Editing an antibody Fv against an Agrobacterium DUF3768 protein

The target is the DUF3768 domain-containing protein from the Agrobacterium tumefaciens complex: MGCAFKQNISGNAAGRAAAIREKNDAFRKSLSSGRVVLTPGVTNLNADHQRAVISGMKDFDDFSTDNDPYGEHDFGAVTVEDAVFFWKIDYYDLDLQFGSSDPADDDVTCRVLTIMRADEY

The starting Fv, with heavy (HC) and light (LC) chains each numbered sequentially: VH: EVQLVQSGAEVKKPGESLRISCKGSGYNFAFHHIEWVRQMPGKGLEWMGDISPLFSVKNYSPSFQGHVTISADKSISTAYLQWSSLKASDTAMYYCARDDLIRGRPKGYWGQGTLVTVSS VL: DIVMTQTPLSLPVTPGEPASISCKSSQSLHGSYSDTNFVTWYLQKPGQSPQLLIYWVSRRASGVPDRFSGSGSGTDFTLKISRVEAEDVGVYYCQNYLEYPITFGQGTKLEIK

Folding the sequences together gives this model.
Amino acid sequence: MGCAFKQNISGNAAGRAAAIREKNDAFRKSLSSGRVVLTPGVTNLNADHQRAVISGMKDFDDFSTDNDPYGEHDFGAVTVEDAVFFWKIDYYDLDLQFGSSDPADDDVTCRVLTIMRADEY
Amino acid sequence: EVQLVQSGAEVKKPGESLRISCKGSGYNFAFHHIEWVRQMPGKGLEWMGDISPLFSVKNYSPSFQGHVTISADKSISTAYLQWSSLKASDTAMYYCARDDLIRGRPKGYWGQGTLVTVSS
Amino acid sequence: DIVMTQTPLSLPVTPGEPASISCKSSQSLHGSYSDTNFVTWYLQKPGQSPQLLIYWVSRRASGVPDRFSGSGSGTDFTLKISRVEAEDVGVYYCQNYLEYPITFGQGTKLEIK
């Protein structure tokens, strides 16, 4: 449940979700504005396979109400060589003690992107 | 299969400390939030807070902030709920529960509950 | 904090008859991106842990019979049981799942009369 369920009020609901989504998309595609965590199911892959998983994640656009009910683009699944991988973004405070008070504000938010093999889930 | 197994029932006196546990198995413990829910005798459910075990990131209900401590040790797949000084009003059933990776889809994995009785 | 108010608090029902439980939230539970509302329903059978029945207003959890249905939007939500069976006895809770703090309704005790 954590910070993934709680959103601070910073404007109308639609505007806040769009701002968060923009930041999540930028982070997912660049990997440069937060922390990236790879689980053993990913780190044990050879380099070409890891690149394919990351590329699949960067290209992912199959968001729906079933997998993205808040519209923030914070979760997805990709299939590479018959294996399924999940990725997700969590919003923490800068000290990693509590959930972020405002996921749309980089000054108070540490984004953590985790990539895992589905059977580690 | 996903399982959450809680520590056994406790009988304590006011002023004593207590830590109860919730051990998760059948999934990758670090990557799912564990929440704690209180149910006082004859009363409804109350959300106490949760923890993301990966970095021990916590959220508390305002009603429980400062009254309990939520923690986790991901190396042994265990979350904890702790009091430094119990009160009689802490007498209740305590449940842990696990969420889904997809936010907004609670999957309903619940521990069996831990009964805590605090009496003089 | 979002307050969830259930009515009735006690619901005696004759087996085979329908039952309906209302849950009202103090604020809209409508999601900002999707048309769904973040309301969850649980059943706690006597002596058991709560079990998930319905999420996102109307989505039944795995294994939940189709006699259970949910509806509503905004601040008004309803759980219906089309034909109550003996195994449906217990306390039903609605829950805010939109934002922290997560909050539950008071519970509705369903009993066979």

All structures and binding effects here are computed, not measured.

The first variant is HC S56N/R103L. HC Ser56 grazes the target, while HC Arg103 rests on target Tyr70 and forms salt bridges with Glu72 and Asp74 (residues without HC or LC are the target's). Predicted affinity sinks far below that of the starting design, which remains the incumbent. The leucine touches Tyr70 and Asp74 but cannot pair with either acid, the likely cause of the drop.

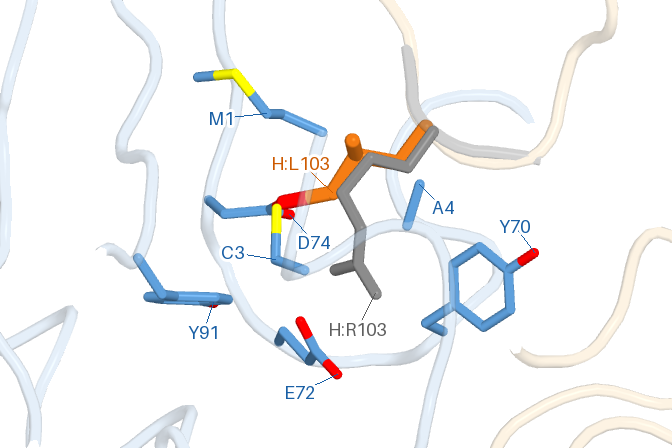
HC R103L near Tyr70, Glu72 and Asp74, with the old side chain gray, the new one orange and target residues blue. In every panel, a dashed line is a polar contact in that particular model; a bond that most other predictions lack is treated as absent in the text.

Next comes HC D50S/F55L with LC S32Q/E99Q. HC Phe55 lies against Val37, Leu96 and Val112, and LC Ser32 hydrogen-bonds to the Ala13 backbone; the other two make little or no contact. Carrying these edits, the binder is expected to attach less firmly. HC Leu55 trades Val37 and Leu96 for Tyr92, and LC Gln32 lacks the hydrogen bond. Either change could be responsible.

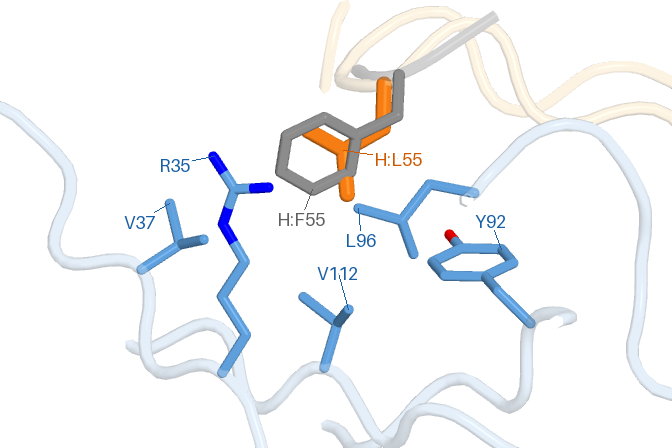
HC F55L among Val37, Tyr92, Leu96 and Val112.

HC F31L/G104T replaces a ring touching Thr39, Thr114 and Met116, and a glycine skimming Tyr70. The computed verdict is a roughly equivalent binder, so the incumbent stays. HC Leu31 gives up Thr114 but bonds to Lys88 through its backbone, and HC Thr104 settles against Tyr70. Gains and losses may cancel.

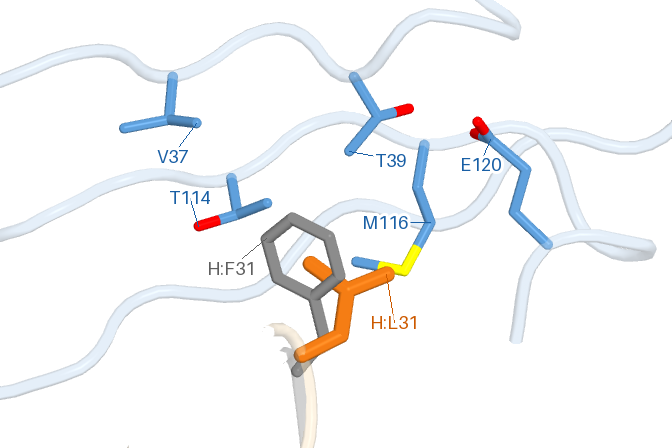
HC F31L beside Thr39, Thr114 and Met116.

In HC S52D/D100P, the outgoing serine hydrogen-bonds to Tyr92 and the outgoing aspartate brushes Tyr121. Of the two designs, the variant is the better predicted binder and becomes the incumbent. HC Asp52 keeps the bond and adds packing against Tyr92, despite the like charge of nearby Asp90. HC Pro100 stays peripheral, but CDR-H1 gains contacts with Pro40, Met116 and Glu120, while those with Thr114 and Arg21 drop out of the interface. Better loop seating may be the benefit, though neither edit can claim it alone.

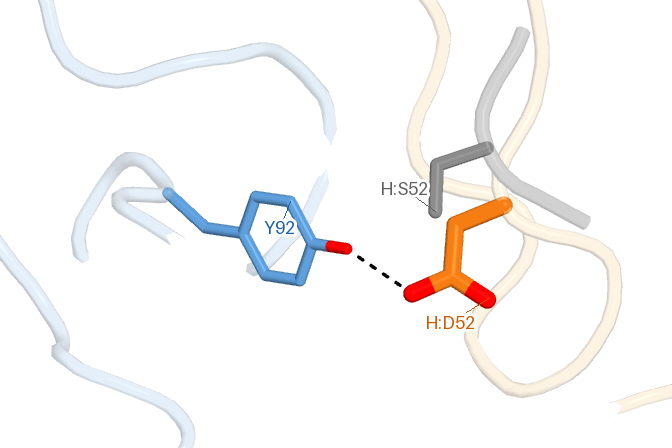
HC S52D next to Tyr92.

HC N28S with LC L98Y alters an asparagine that holds Glu120 by backbone and side-chain hydrogen bonds, and a leucine just reaching Ile9 and Tyr70. Predicted affinity rises above the incumbent's, and both edits carry forward. HC Ser28 keeps the backbone bond and packing but loses the side-chain bond, and LC Tyr98 only grazes Tyr70. The contacts do not explain the gain.

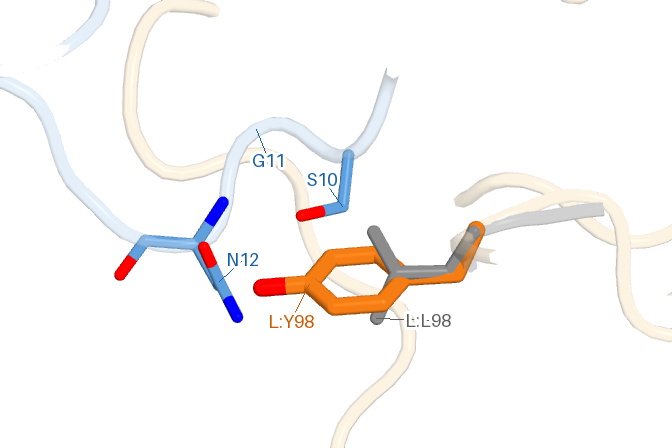
LC L98Y near Ser10, Gly11 and Asn12.

Now take HC H32Y/D52E/R98K with LC T36P. HC His32 touches Met116 and Tyr121 and bonds to the Glu120 backbone, HC Asp52 bonds to Tyr92, HC Arg98 leans on Tyr121, and LC Thr36 skims Thr65. With these edits, modelled attachment is less firm. HC Tyr32 and HC Lys98 make no lasting contact, and HC Glu52 loses the hydrogen bond. A looser hold on Tyr92 and the target's C-terminus probably outweighs the new packing of LC Pro36 on Thr65 and Pro69.

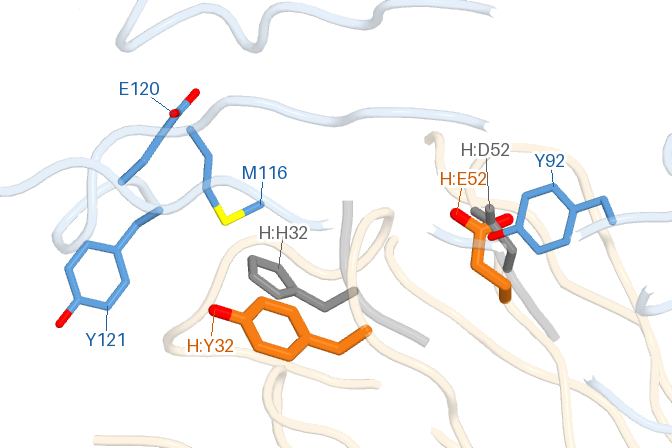
HC H32Y/D52E with Tyr92, Met116, Glu120 and Tyr121.

The following variant combines HC D52L/S56Y/V57T with LC E99Y. HC Asp52 bonds to Tyr92, HC Val57 nestles among Tyr92, Leu96 and Phe98, and the other two sit at the rim. The predicted verdict is a severely impaired binder. HC Leu52 still touches Tyr92, but neither it nor HC His33 hydrogen-bonds there. Stripping that tyrosine of polar partners may cost more than is gained by HC Thr57 bonding to the Leu96 backbone and LC Tyr99 meeting Ile9.

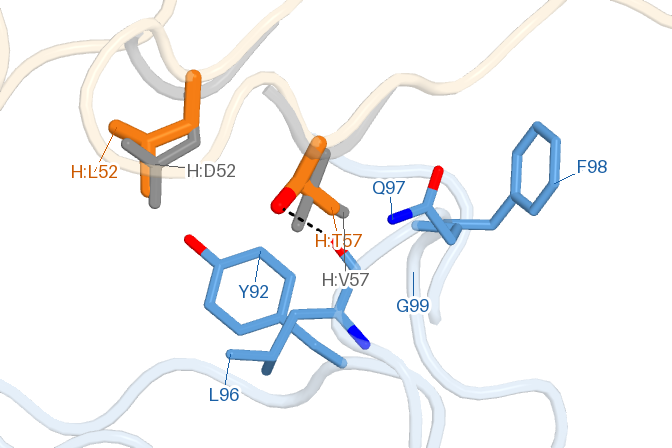
HC D52L/V57T around Tyr92, Leu96 and Phe98.

HC L101Q with LC Y98K changes a CDR-H3 leucine surrounded by Phe75, Phe86, Lys88, Met116 and Tyr121, and a tyrosine grazing Tyr70. Between variant and incumbent, the prediction favors the incumbent by far. The variant cannot be placed reliably on the target, so its contacts are unknown. A polar amide plausibly fits poorly in such a greasy pocket.

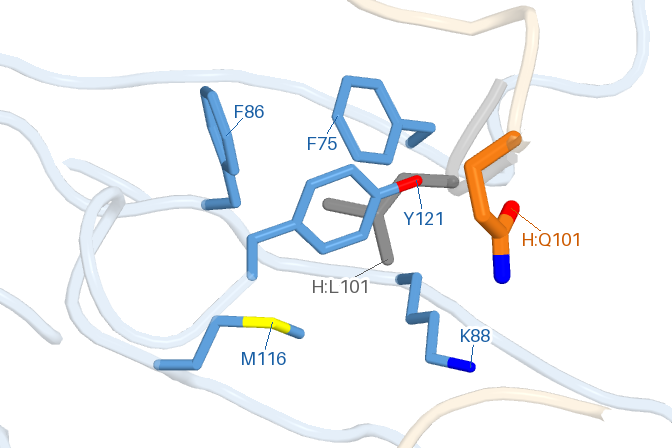
HC L101Q with Phe75, Phe86, Lys88, Met116 and Tyr121.

HC F31W arrives with LC S32V/Y98N/Y100F. HC Phe31 now covers Val37, Thr39 and Pro40, LC Ser32 bonds to the Ala13 backbone, and both tyrosines are marginal. Computed affinity falls below the incumbent's. HC Trp31 adds Thr114, LC Phe100 reaches Cys3 and Phe5, and LC Val32 swaps its hydrogen bond for packing on Ala17, Tyr70 and Gly71. However, HC His32 leaves Met116 and LC Tyr33 leaves Tyr70, so the new packing may displace more useful contacts.

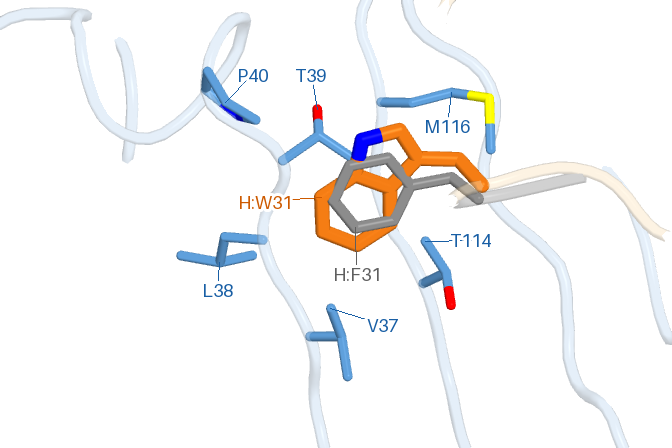
HC F31W beside Val37, Thr39, Pro40 and Thr114.

HC F31I/R103G with LC Y98N/E99D edits that same phenylalanine, the arginine paired with Glu72 and Asp74, and two CDR-L3 rim residues. So edited, the binder is predicted to attach much less firmly. HC Ile31 touches Thr39, Thr114 and Met116, HC Gly103 hardly meets the target, and the Fv shifts position. Losing the salt bridges is again the likeliest cause.

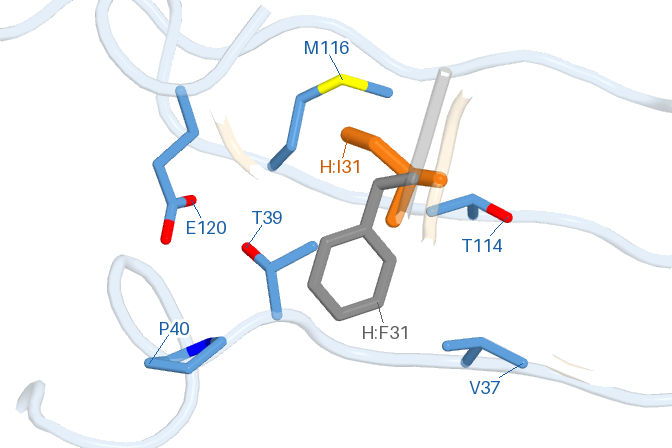
HC F31I near Val37, Thr39, Pro40, Thr114 and Met116.

LC Y33L/Y98T replaces one tyrosine lying on Tyr70 and Gly71 and another just brushing Tyr70. The modelled verdict is an impaired binder. LC Leu33 keeps Gly71 but exchanges Tyr70 for Ala14 and Ala17, while LC Thr98 stays marginal. This suggests that aromatic contact with Tyr70 is worth keeping.

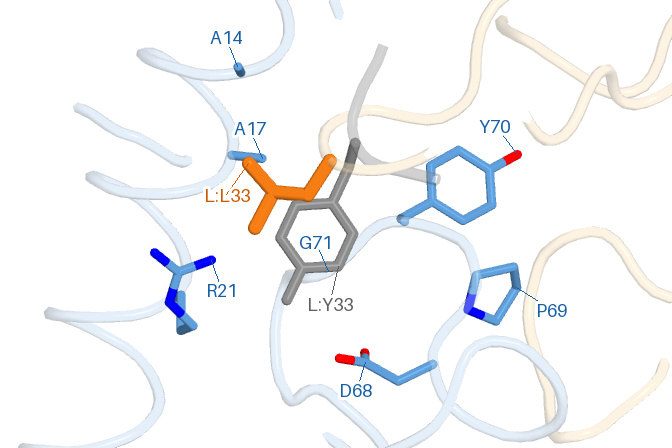
LC Y33L among Ala14, Ala17, Tyr70 and Gly71.

In HC R98K/G104R, the old arginine rests on Tyr121 and the glycine skims Tyr70. Of the two designs, the incumbent is predicted to bind far better. HC Arg104 gains a salt bridge with Asp74 and touches Phe75, but the Fv moves, and CDR-H1 loses contacts with Pro40, Met116 and Tyr92. Accommodating the long side chain may disturb the wider interface, although HC R98K could contribute.

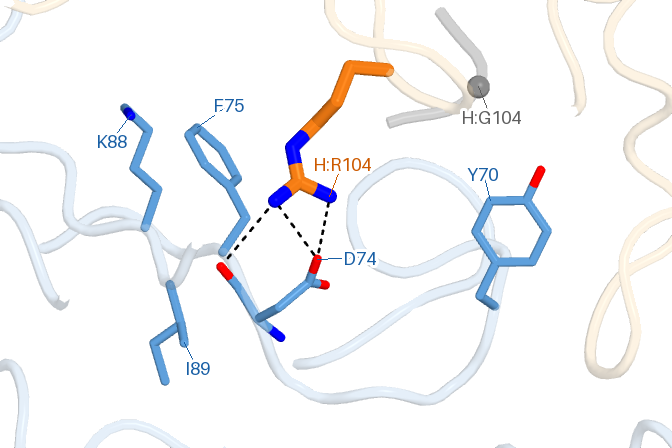
HC G104R near Tyr70, Asp74 and Phe75.

LC F38W/R59K changes a ring set against Pro69 and Tyr70 and an arginine salt-bridged to Asp66. Expected affinity drops below the incumbent's. Both replacements keep the same partners, so the contacts leave this result unexplained.

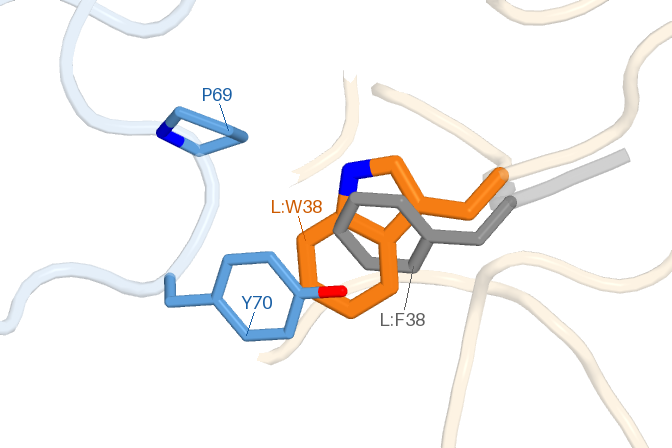
LC F38W beside Pro69 and Tyr70.

HC L54Y is joined by LC S34T/Y97G/I102P. HC Leu54 touches Val37, LC Ser34 bonds to the Pro69 backbone, LC Tyr97 bonds to Tyr70 through its own backbone, and LC Ile102 has no stable target contact. Carrying these edits, the binder is predicted to attach more firmly, and it becomes the incumbent. HC Tyr54 stays on Val37 and both hydrogen bonds survive. LC Thr34 adds packing against Thr65 and Pro69, and LC Tyr33 regains Arg21. Threonine's extra methyl may help, but its effect is not isolated.

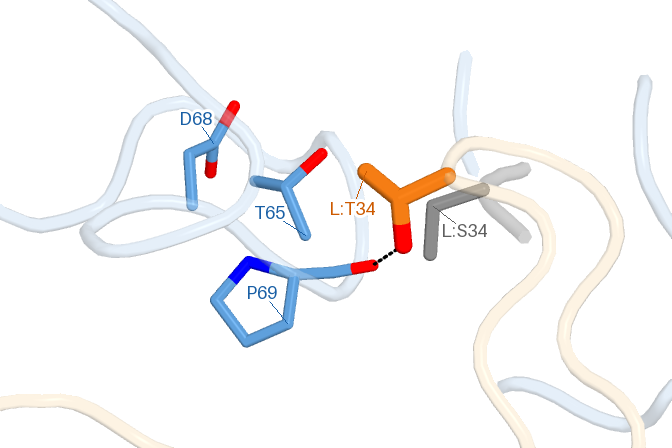
LC S34T with Thr65, Asp68 and Pro69.

HC F31S with LC Y98R replaces the ring over Val37, Thr39 and Pro40, and a tyrosine lightly touching Tyr70 and the Ile9 to Asn12 loop. The computed verdict is a weaker binder. HC Ser31 bonds to Lys88 and Tyr121 instead, LC Arg98 stays peripheral, and the Fv shifts, with HC His32 losing Met116 and Glu120. Serine is probably too small and polar to hold CDR-H1 in place.

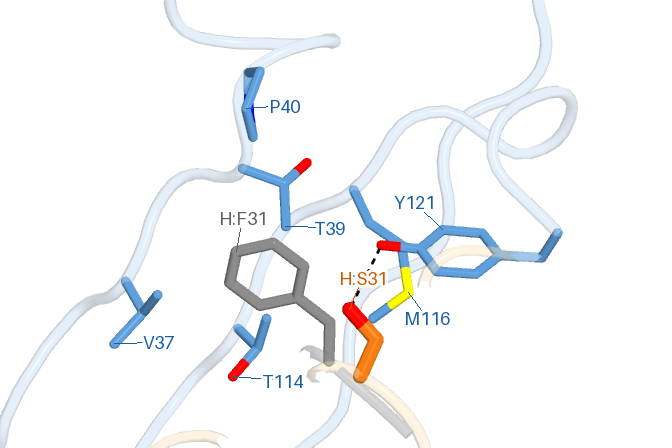
HC F31S near Val37, Thr39, Pro40 and Tyr121.

The best design carries HC N28S/S52D/L54Y/D100P and LC S34T/Y97G/L98Y/I102P. It has a confidently modelled interface and is predicted to bind far better than the start: VH: EVQLVQSGAEVKKPGESLRISCKGSGYSFAFHHIEWVRQMPGKGLEWMGDIDPYFSVKNYSPSFQGHVTISADKSISTAYLQWSSLKASDTAMYYCARDPLIRGRPKGYWGQGTLVTVSS VL: DIVMTQTPLSLPVTPGEPASISCKSSQSLHGSYTDTNFVTWYLQKPGQSPQLLIYWVSRRASGVPDRFSGSGSGTDFTLKISRVEAEDVGVYYCQNGYEYPPTFGQGTKLEIK

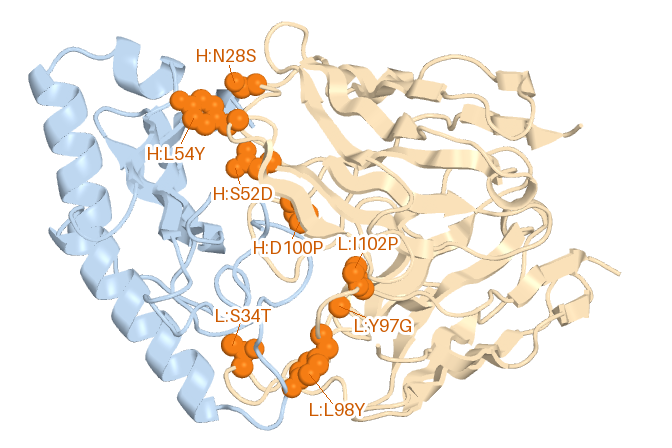
The final complex, with the target pale blue, the binder pale orange and side chains that differ from the start as orange spheres.

The predictions favor a CDR-H3 with hydrophobic HC Leu101 in the pocket around Phe75 and Phe86, and positive HC Arg103 facing Glu72 and Asp74. Every variant replacing either fares far worse, though always alongside other edits. Around them, the favored pattern is a hydrophobic side chain at HC 31, HC His32 and HC Arg98 at the target's C-terminus, a short hydrogen-bonding residue at HC 52 for Tyr92, and HC Phe55 and HC Val57 against Leu96 and its neighbors.

On the light chain, they favor LC Tyr33, LC Thr34 and LC Phe38 around the Pro69 and Tyr70 loop, with LC Arg59 at Asp66. LC Tyr98 seems worth keeping despite its slight contact. Positions that bond through the backbone, such as HC 28 and LC 97, accept smaller residues. The predictions argue against polar residues at the hydrophobic anchors, leaving Tyr92 without hydrogen bonds, and buying a new contact at the price of shifting the whole Fv.